Researcher: How can a small helical protein grip a surface where aromatic rings sit among polar side chains, charges and exposed backbone? Our target is a bacterial glutathione peroxidase.

Target sequence: MRYISFMLLTVLFSSSASSIYDFTVRTIDGKEKSLSDYKGKVVLIVNVASQCGYTPQYADLEKLYQKYRKDGFAILAFPSNDYGGQEPGSNADIKKFCTTTYGVTFDLFEKIPTKGEKKHPLYAYLTSHTNPPGEVSWNFEKFLISREGKVVARFKSHVAPLSAEITQAVERELAKR

Starting minibinder: SDEELEARIQRVIAQINDLTVQIMPLGDDGSPKDLRLVAQHDAAVDELDALEAERKRREEAKQ

Modelled complex:
């Protein structure tokens, strides 16, 4: 009986946002950007870091982006220092690293908290709209977003950007238009 | 001590990085070659979360 009551209370605290389009974020250059700018696109949202063993995934994220960008695919990368302190630099340092070392051309955003009490509202939405729900556990966790702005898949850090698991999910969402 | 807690946090971070290096050489199908390494990585992340929660509790107790 207490679990049932607690589960009902948890459902009542679910985010009221209906899609990622309800959120405004800042680009890595500090410019405000409404996520409604991505309406109609399939989006992969990834929390990232420059000093992580998974950091080489940037190269394959860029390949994934280039493969599908003309079909309406975007990648949104949010730096976070919350996982092992592996993103300590400024937004300017991060941008320079991503562009010079990995040639990143997808969208980079400002560093934000992605777990805990102070997590950014976007991540409160993302982590509550998967089954099961739960906090991002490490760097390079990935959320796939439909053309309507809804979370449709979530992938752990070790799941490679060019894996069949991710590429097939991206293609399925792209085919829905 | 707080020093011992911080040292343990740094050792677990180093363990996670070492496991990640071993995970990243993927198999022919793009999956990790050894799923035991993924399980070990995830367990170390859980340990780090617990240690960081303890560090936060100690910092709050000083306020």
């Amino acid at each position: 009986m207490r679990y049932i009551s607690f589960m009902l209370l948890t459902v009542l605290f679910s985010s009221s946002a209906s899609s990622i389009y309800d959120f405004t974020v800042r680009t890595i250059d500090g410019k405000e950007k409404s996520l409604s700018d991505y309406k109609g696109k399939v989006v992969l949202i990834v929390n990232v870091a420059s000093q992580c063993g998974y950091t080489p995934q940037y190269a394959d994220l860029e390949k994934l982006y280039q493969k599908y960008r003309k079909d309406g695919f975007a990648i949104l990368a949010f730096p976070s220092n919350d996982y092992g302190g592996q993103e300590p630099g400024s937004n300017a340092d991060i941008k320079k690293f991503c562009t010079t070392t990995y040639g990143v051309t997808f969208d980079l955003f400002e560093k934000i908290p992605t777990k805990g009490e102070k997590k950014h509202p976007l991540y409160a939405y993302l982590t509550s709209h998967t089954n099961p729900p739960g906090e991002v556990s490490w760097n390079f966790e990935k959320f796939l977003i439909s053309r309507e702005g809804k979370v449709v898949a979530r992938f752990k850090s070790h799941v490679a950007p060019l894996s069949a698991e991710i590429t097939q999910a991206v293609e399925r969402e792209l085919a829905k238009r | 001590s707080d020093e011992e807690l911080e040292a343990r946090i740094q050792r677990v971070i180093a363990q996670i990085n070492d496991l990640t290096v071993q995970i990243m050489p993927l198999g022919d199908d793009g999956s990790p070659k050894d799923l035991r390494l993924v399980a070990q990585h995830d367990a170390a992340v859980d340990e780090l979360d617990a240690l960081e929660a303890e560090r936060k509790r100690r910092e709050e107790a000083k306020q």

Modeller: It has to cover the rings without stranding the polar groups, here using two helices joined by a loop. All the structures and outcomes we discuss come from computation, not experiment.

Researcher: What does Ile16Met/His41Met do to the binder?

Modeller: Ile16 in the first helix and His41 in the second both lie against target Trp138, and His41 also meets Tyr54. Predicted affinity falls sharply, and no reliable complex emerges. Flexible methionines may fit these rings poorly, though either mutation could be responsible. The start remains the working design.

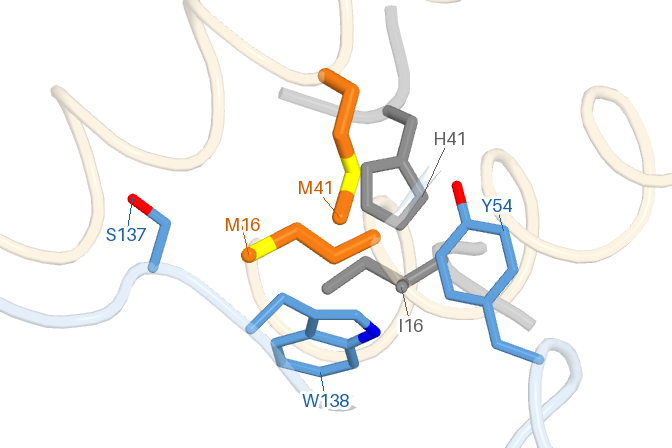
Ile16Met/His41Met near target Tyr54, Ser137 and Trp138, with old side chains gray, new ones orange and target residues blue. Here and below, any dashes link polar atoms that lie close in one sampled model; only those that persist from model to model count as bonds in the text.

Researcher: And Ile13Thr?

Modeller: Ile13, in the first helix, rests on target Gly84. The candidate scores below the working design. Threonine only grazes Gly84 and Gln86, probably because it is too short and polar to cover that stretch of loop.

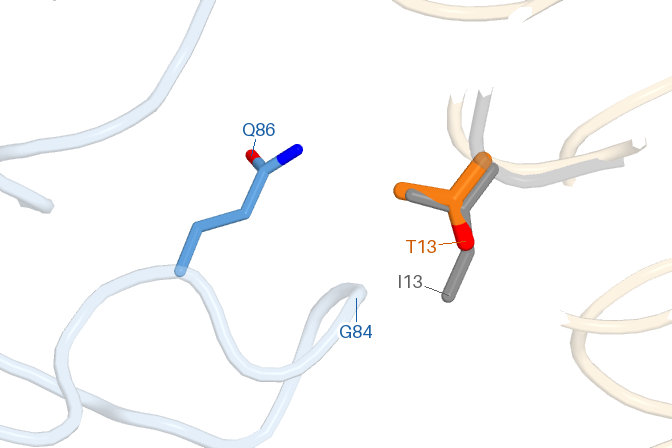
Ile13Thr beside target Gly84 and Gln86.

Researcher: How about Met24Asn/Leu48Pro?

Modeller: Met24 contacts target Tyr54, and Leu48 contacts Trp138. The modelled interaction gets much weaker, with no dependable placement. Both rings lose a nonpolar partner, and proline may disrupt the second helix, but the effects cannot be separated.

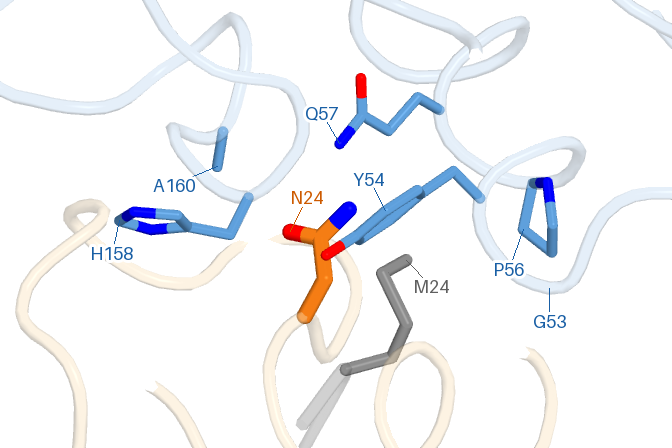
Met24Asn, from Met24Asn/Leu48Pro, with target residues including Tyr54, Pro56 and Gln57.

Researcher: What happens with Thr20Val?

Modeller: Thr20, in the first helix, sits against target Gly53 and Tyr54. Predicted affinity is essentially unchanged, so threonine stays. The similarly shaped valine keeps those contacts, although binder His41 loses its packing with Tyr54. The threonine hydroxyl seems to contribute little here.

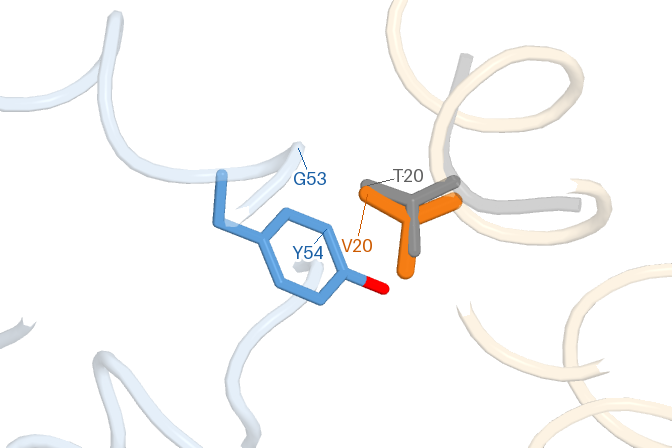
Thr20Val beside target Gly53 and Tyr54.

Researcher: What about Glu52Ala?

Modeller: Glu52, in the second helix, forms a salt bridge with target Lys115. Predicted affinity decreases. Alanine makes no lasting contact, and a new backbone hydrogen bond between binder Asp29 and target Ala164 apparently cannot make up for the lost charge pair.

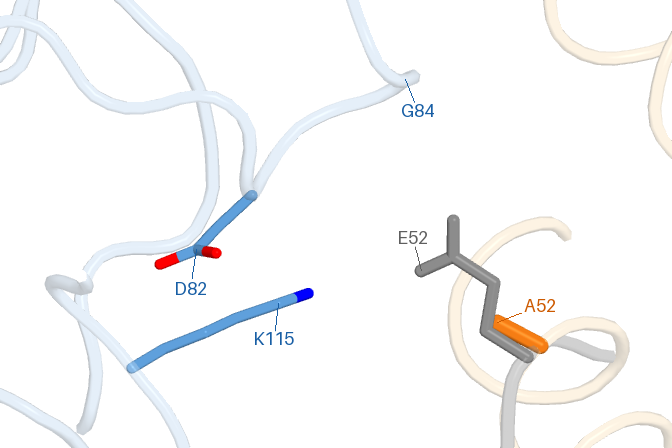
Glu52Ala with target Asp82, Gly84 and Lys115.

Researcher: And its neighbour, with Ala53Glu?

Modeller: Binder Ala53 has no persistent contact with the target. This candidate scores about level with the working design and is not kept. The glutamate finds no partner either, which probably explains the indifference.

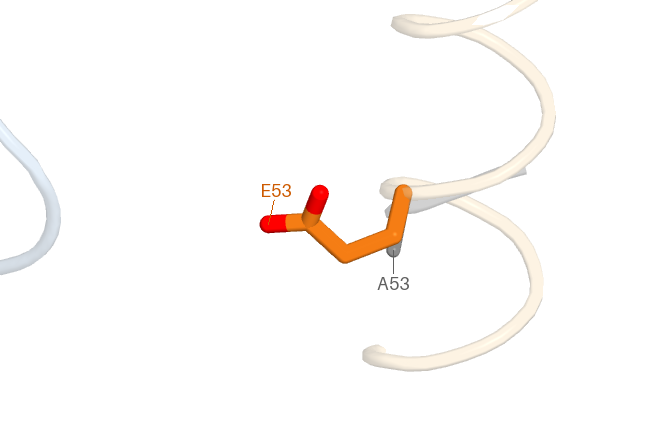
Ala53Glu, with no target residue close enough to draw.

Researcher: How does Leu26Phe fare?

Modeller: Leu26, in the binder's loop, just brushes target Ala160. The modelled interaction stays about as strong, so leucine remains. Phenylalanine settles against target His158 and Ala160, and binder Met24 reaches Gln57, but these extra contacts bring no clear predicted benefit.

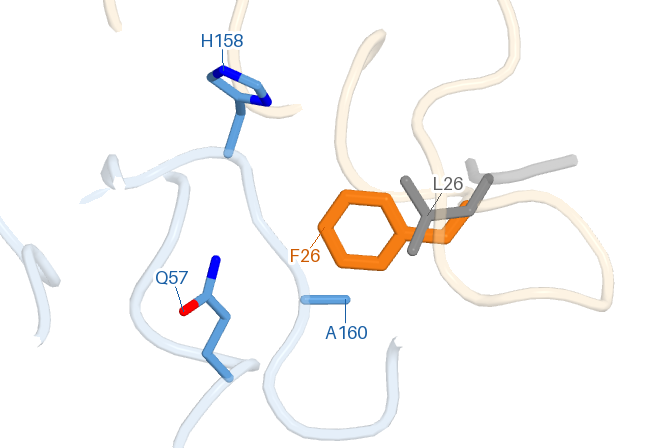
Leu26Phe with target Gln57, His158 and Ala160.

Researcher: What does Val45Tyr do?

Modeller: Val45, in the second helix, nestles against target Ser137 and Trp138. The candidate is expected to be a far weaker binder, and its position on the target is uncertain. A large ring probably cannot fit where the compact valine sits.

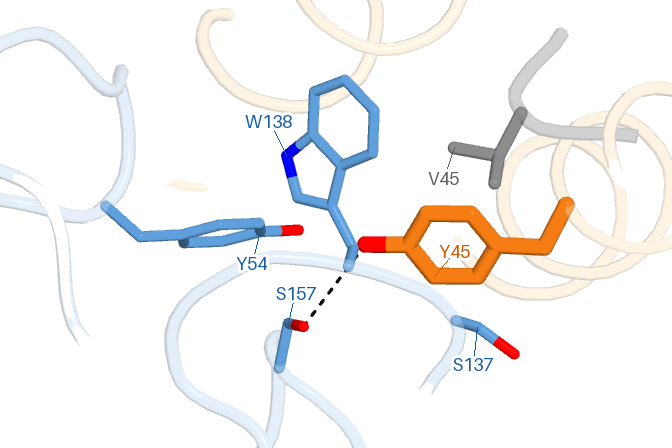
Val45Tyr with target Tyr54, Ser137, Trp138 and Ser157.

Researcher: And His41Tyr?

Modeller: His41 touches both Tyr54 and Trp138 on the target. Predicted affinity drops steeply, leaving no trustworthy binding geometry. Aromatic character alone is evidently insufficient, and the site may need histidine's smaller ring or its hydrogen-bonding nitrogens.

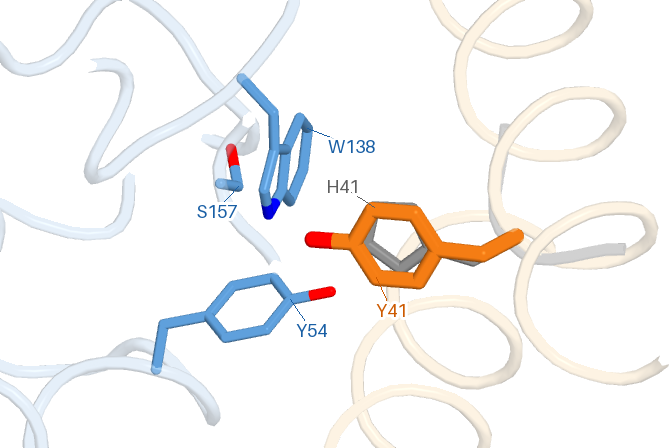
His41Tyr laid onto the earlier design's pose, near target Tyr54, Trp138 and Ser157.

Researcher: What about Val45Met/Leu48Phe?

Modeller: Both original residues lean on target Trp138, with Val45 also on Ser137. The pair scores far below the working design and yields no convincing complex. Crowding around the tryptophan is plausible, since both replacements are larger, though neither is tested alone.

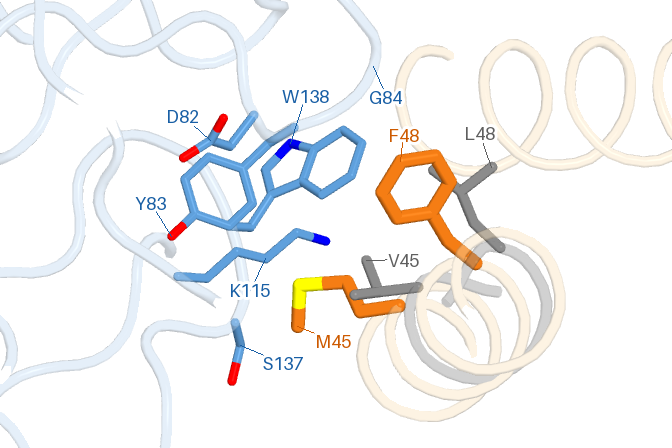
Val45Met/Leu48Phe with target residues including Lys115, Ser137 and Trp138.

Researcher: And Val45Tyr/Glu52Leu?

Modeller: These replace the valine on target Ser137 and Trp138 and the glutamate paired with Lys115. The modelled interaction weakens greatly, again without a reliable arrangement. Val45Tyr does that by itself, so this says little about leucine. The working design is still the start.

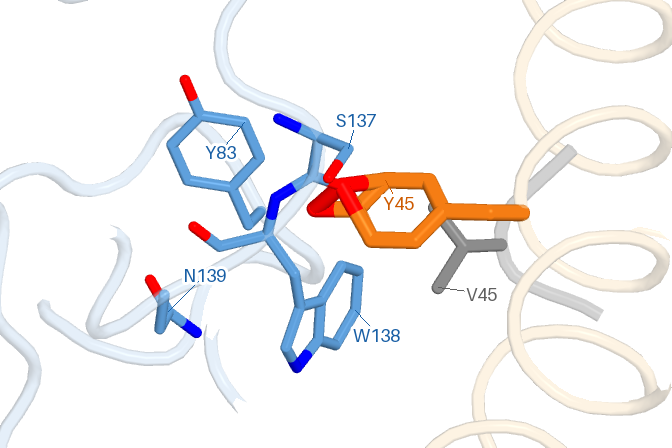
Val45Tyr, from Val45Tyr/Glu52Leu, near target Tyr83, Ser137, Trp138 and Asn139.

Researcher: What happens with Gly30Leu?

Modeller: Gly30, in the binder's loop, lightly touches target Ala160 and Ser163. Predicted affinity rises, and this becomes the working design. Leucine itself only skims target His158, but binder Asp28 now contacts Ser163 and hydrogen-bonds to the Ala164 backbone, while Met24 meets Gln57. Replacing a flexible glycine may reshape the loop, apparently outweighing the loss of Glu52's salt bridge to target Lys115.

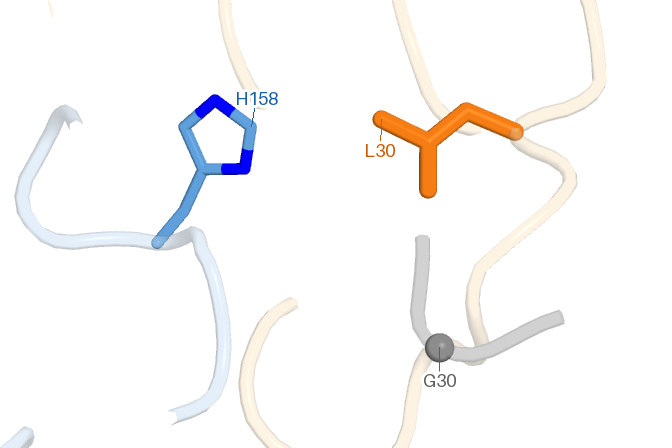
Gly30Leu near target His158, with the old binder laid onto the new pose.

Researcher: On that background, what does Ile13Ala do?

Modeller: It shortens the side chain covering target Gly84. The candidate is expected to be a weaker binder. Alanine makes no sustained contact, and binder Asn17 loses its hydrogen bond to target Gln86. Together with the threonine result, this suggests the position needs nonpolar reach.

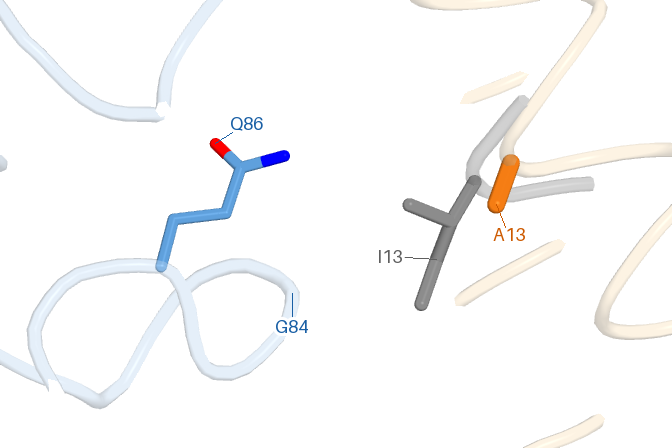
Ile13Ala beside target Gly84 and Gln86.

Researcher: And Thr20Ser?

Modeller: Thr20 lies against target Gly53 and Tyr54. Predicted affinity increases, so serine joins the working design. It keeps both contacts, while binder Asn17 gains a hydrogen bond to the Gly53 backbone, Val45 contacts Ser137, and Glu52 pairs with Lys115 again. Since valine makes no difference to the prediction, dropping the branch may be what matters, letting the helix seat better.

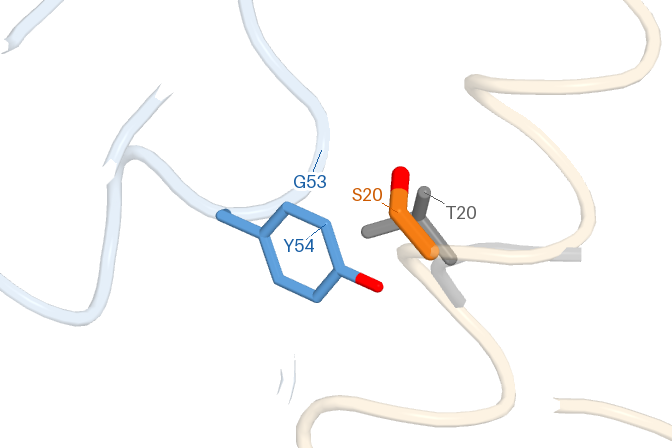
Thr20Ser beside target Gly53 and Tyr54.

Researcher: How about Ile16Val/Val45Ser?

Modeller: Both original side chains press on target Trp138, and Val45 also on Ser137. The modelled interaction gets weaker. Val16 still reaches the tryptophan, but Ser45 hardly meets either partner. Thinner nonpolar cover is the likely cost, though the blame cannot be divided. Binder Ser20 gains a hydrogen bond to the Gly53 backbone and binder Lys56 a salt bridge to Glu117, without rescuing the candidate.

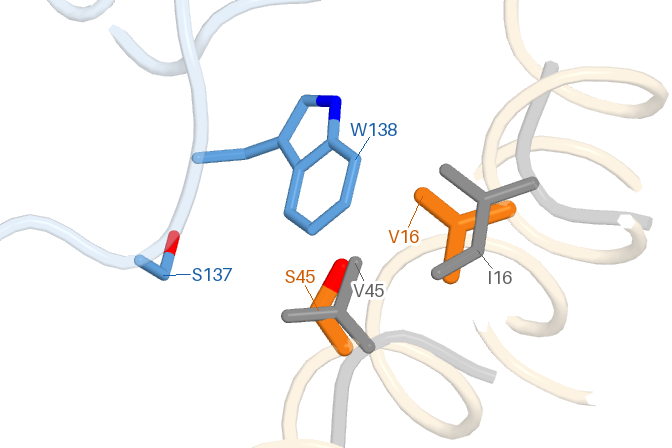
Ile16Val/Val45Ser with target Ser137 and Trp138.

Researcher: What does Asn17Arg/Ala44Leu do?

Modeller: Asn17, in the first helix, hydrogen-bonds to target Gln86 and the Gly53 backbone, while Ala44, in the second, has no regular target contact. The candidate scores above the working design and replaces it. Arginine trades those bonds for one to the target's Gln51 backbone, and binder Ser20 now bonds to the Gly53 backbone. Leu44 stays off the target but might steady the binder. Either mutation, or both, could supply the gain.

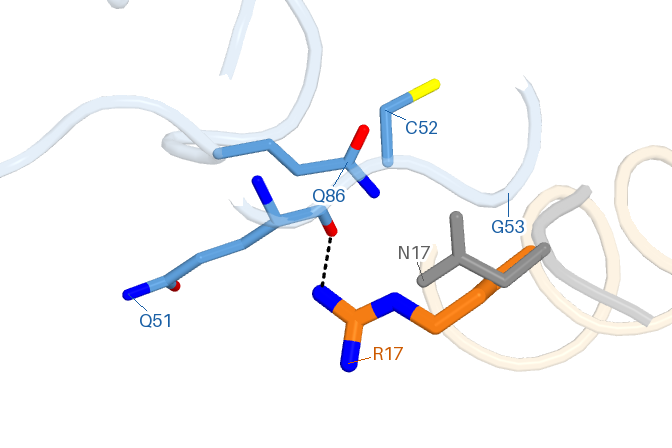
Asn17Arg, from Asn17Arg/Ala44Leu, with target Gln51, Cys52, Gly53 and Gln86.

Researcher: And Ile23Phe/Val38Asn?

Modeller: Ile23, in the first helix, contacts target Tyr54 and His158, and Val38, in the second, also meets His158. Predicted affinity decreases greatly, and no credible complex forms. Phenylalanine may crowd the site, or asparagine may remove useful nonpolar contact. Neither is carried forward.

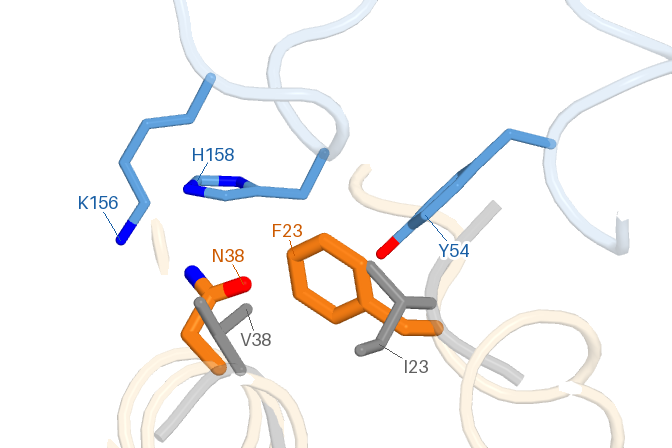
Ile23Phe/Val38Asn laid onto the earlier design's pose, near target Tyr54, Lys156 and His158.

Researcher: Which design comes out best overall?

Modeller: The one carrying Asn17Arg/Thr20Ser/Gly30Leu/Ala44Leu. It is expected to be a far stronger binder than the start, and its interface is modelled with confidence.

Final sequence: SDEELEARIQRVIAQIRDLSVQIMPLGDDLSPKDLRLVAQHDALVDELDALEAERKRREEAKQ

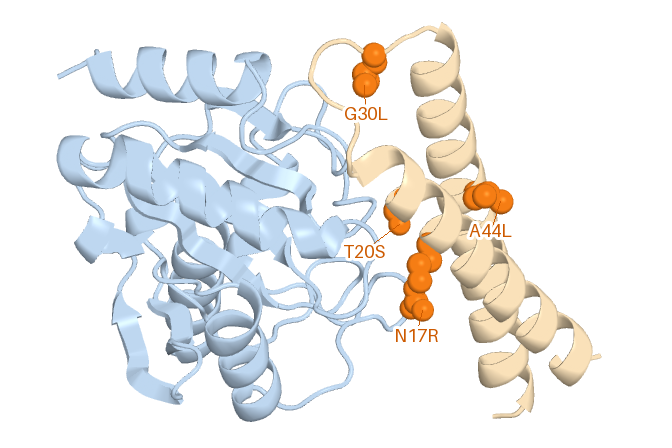
The whole final complex, with the target pale blue, the binder pale orange and side chains that differ from the start as orange spheres.

Researcher: So what does this target want from a binder?

Modeller: The predictions favor closely fitted side chains around its rings. Binder Ile16, Val45 and Leu48 cover target Trp138, Ile23 and Met24 cover Tyr54, and Ile23 and Val38 meet His158. Binder His41 spans Trp138 and Tyr54, hydrogen-bonding to the latter. Position 13 prefers isoleucine's nonpolar reach over target Gly84, and position 20 a small serine beside Gly53.

Around that core, binder Arg17, Ser20 and Asp28 hydrogen-bond to the target backbone, and the loop does better with leucine than glycine at position 30. Charges are complementary, with binder Asp42 facing target Lys156, Asp49 and Glu52 facing Lys115, and Lys56 facing Glu117.

The predictions argue against tyrosine at binder positions 41 and 45, shortening Ile13, and trimming Glu52 to alanine. Less certainly, because the mutations come in pairs, they discourage proline in the second helix and larger or more polar replacements for the nonpolar residues around the rings.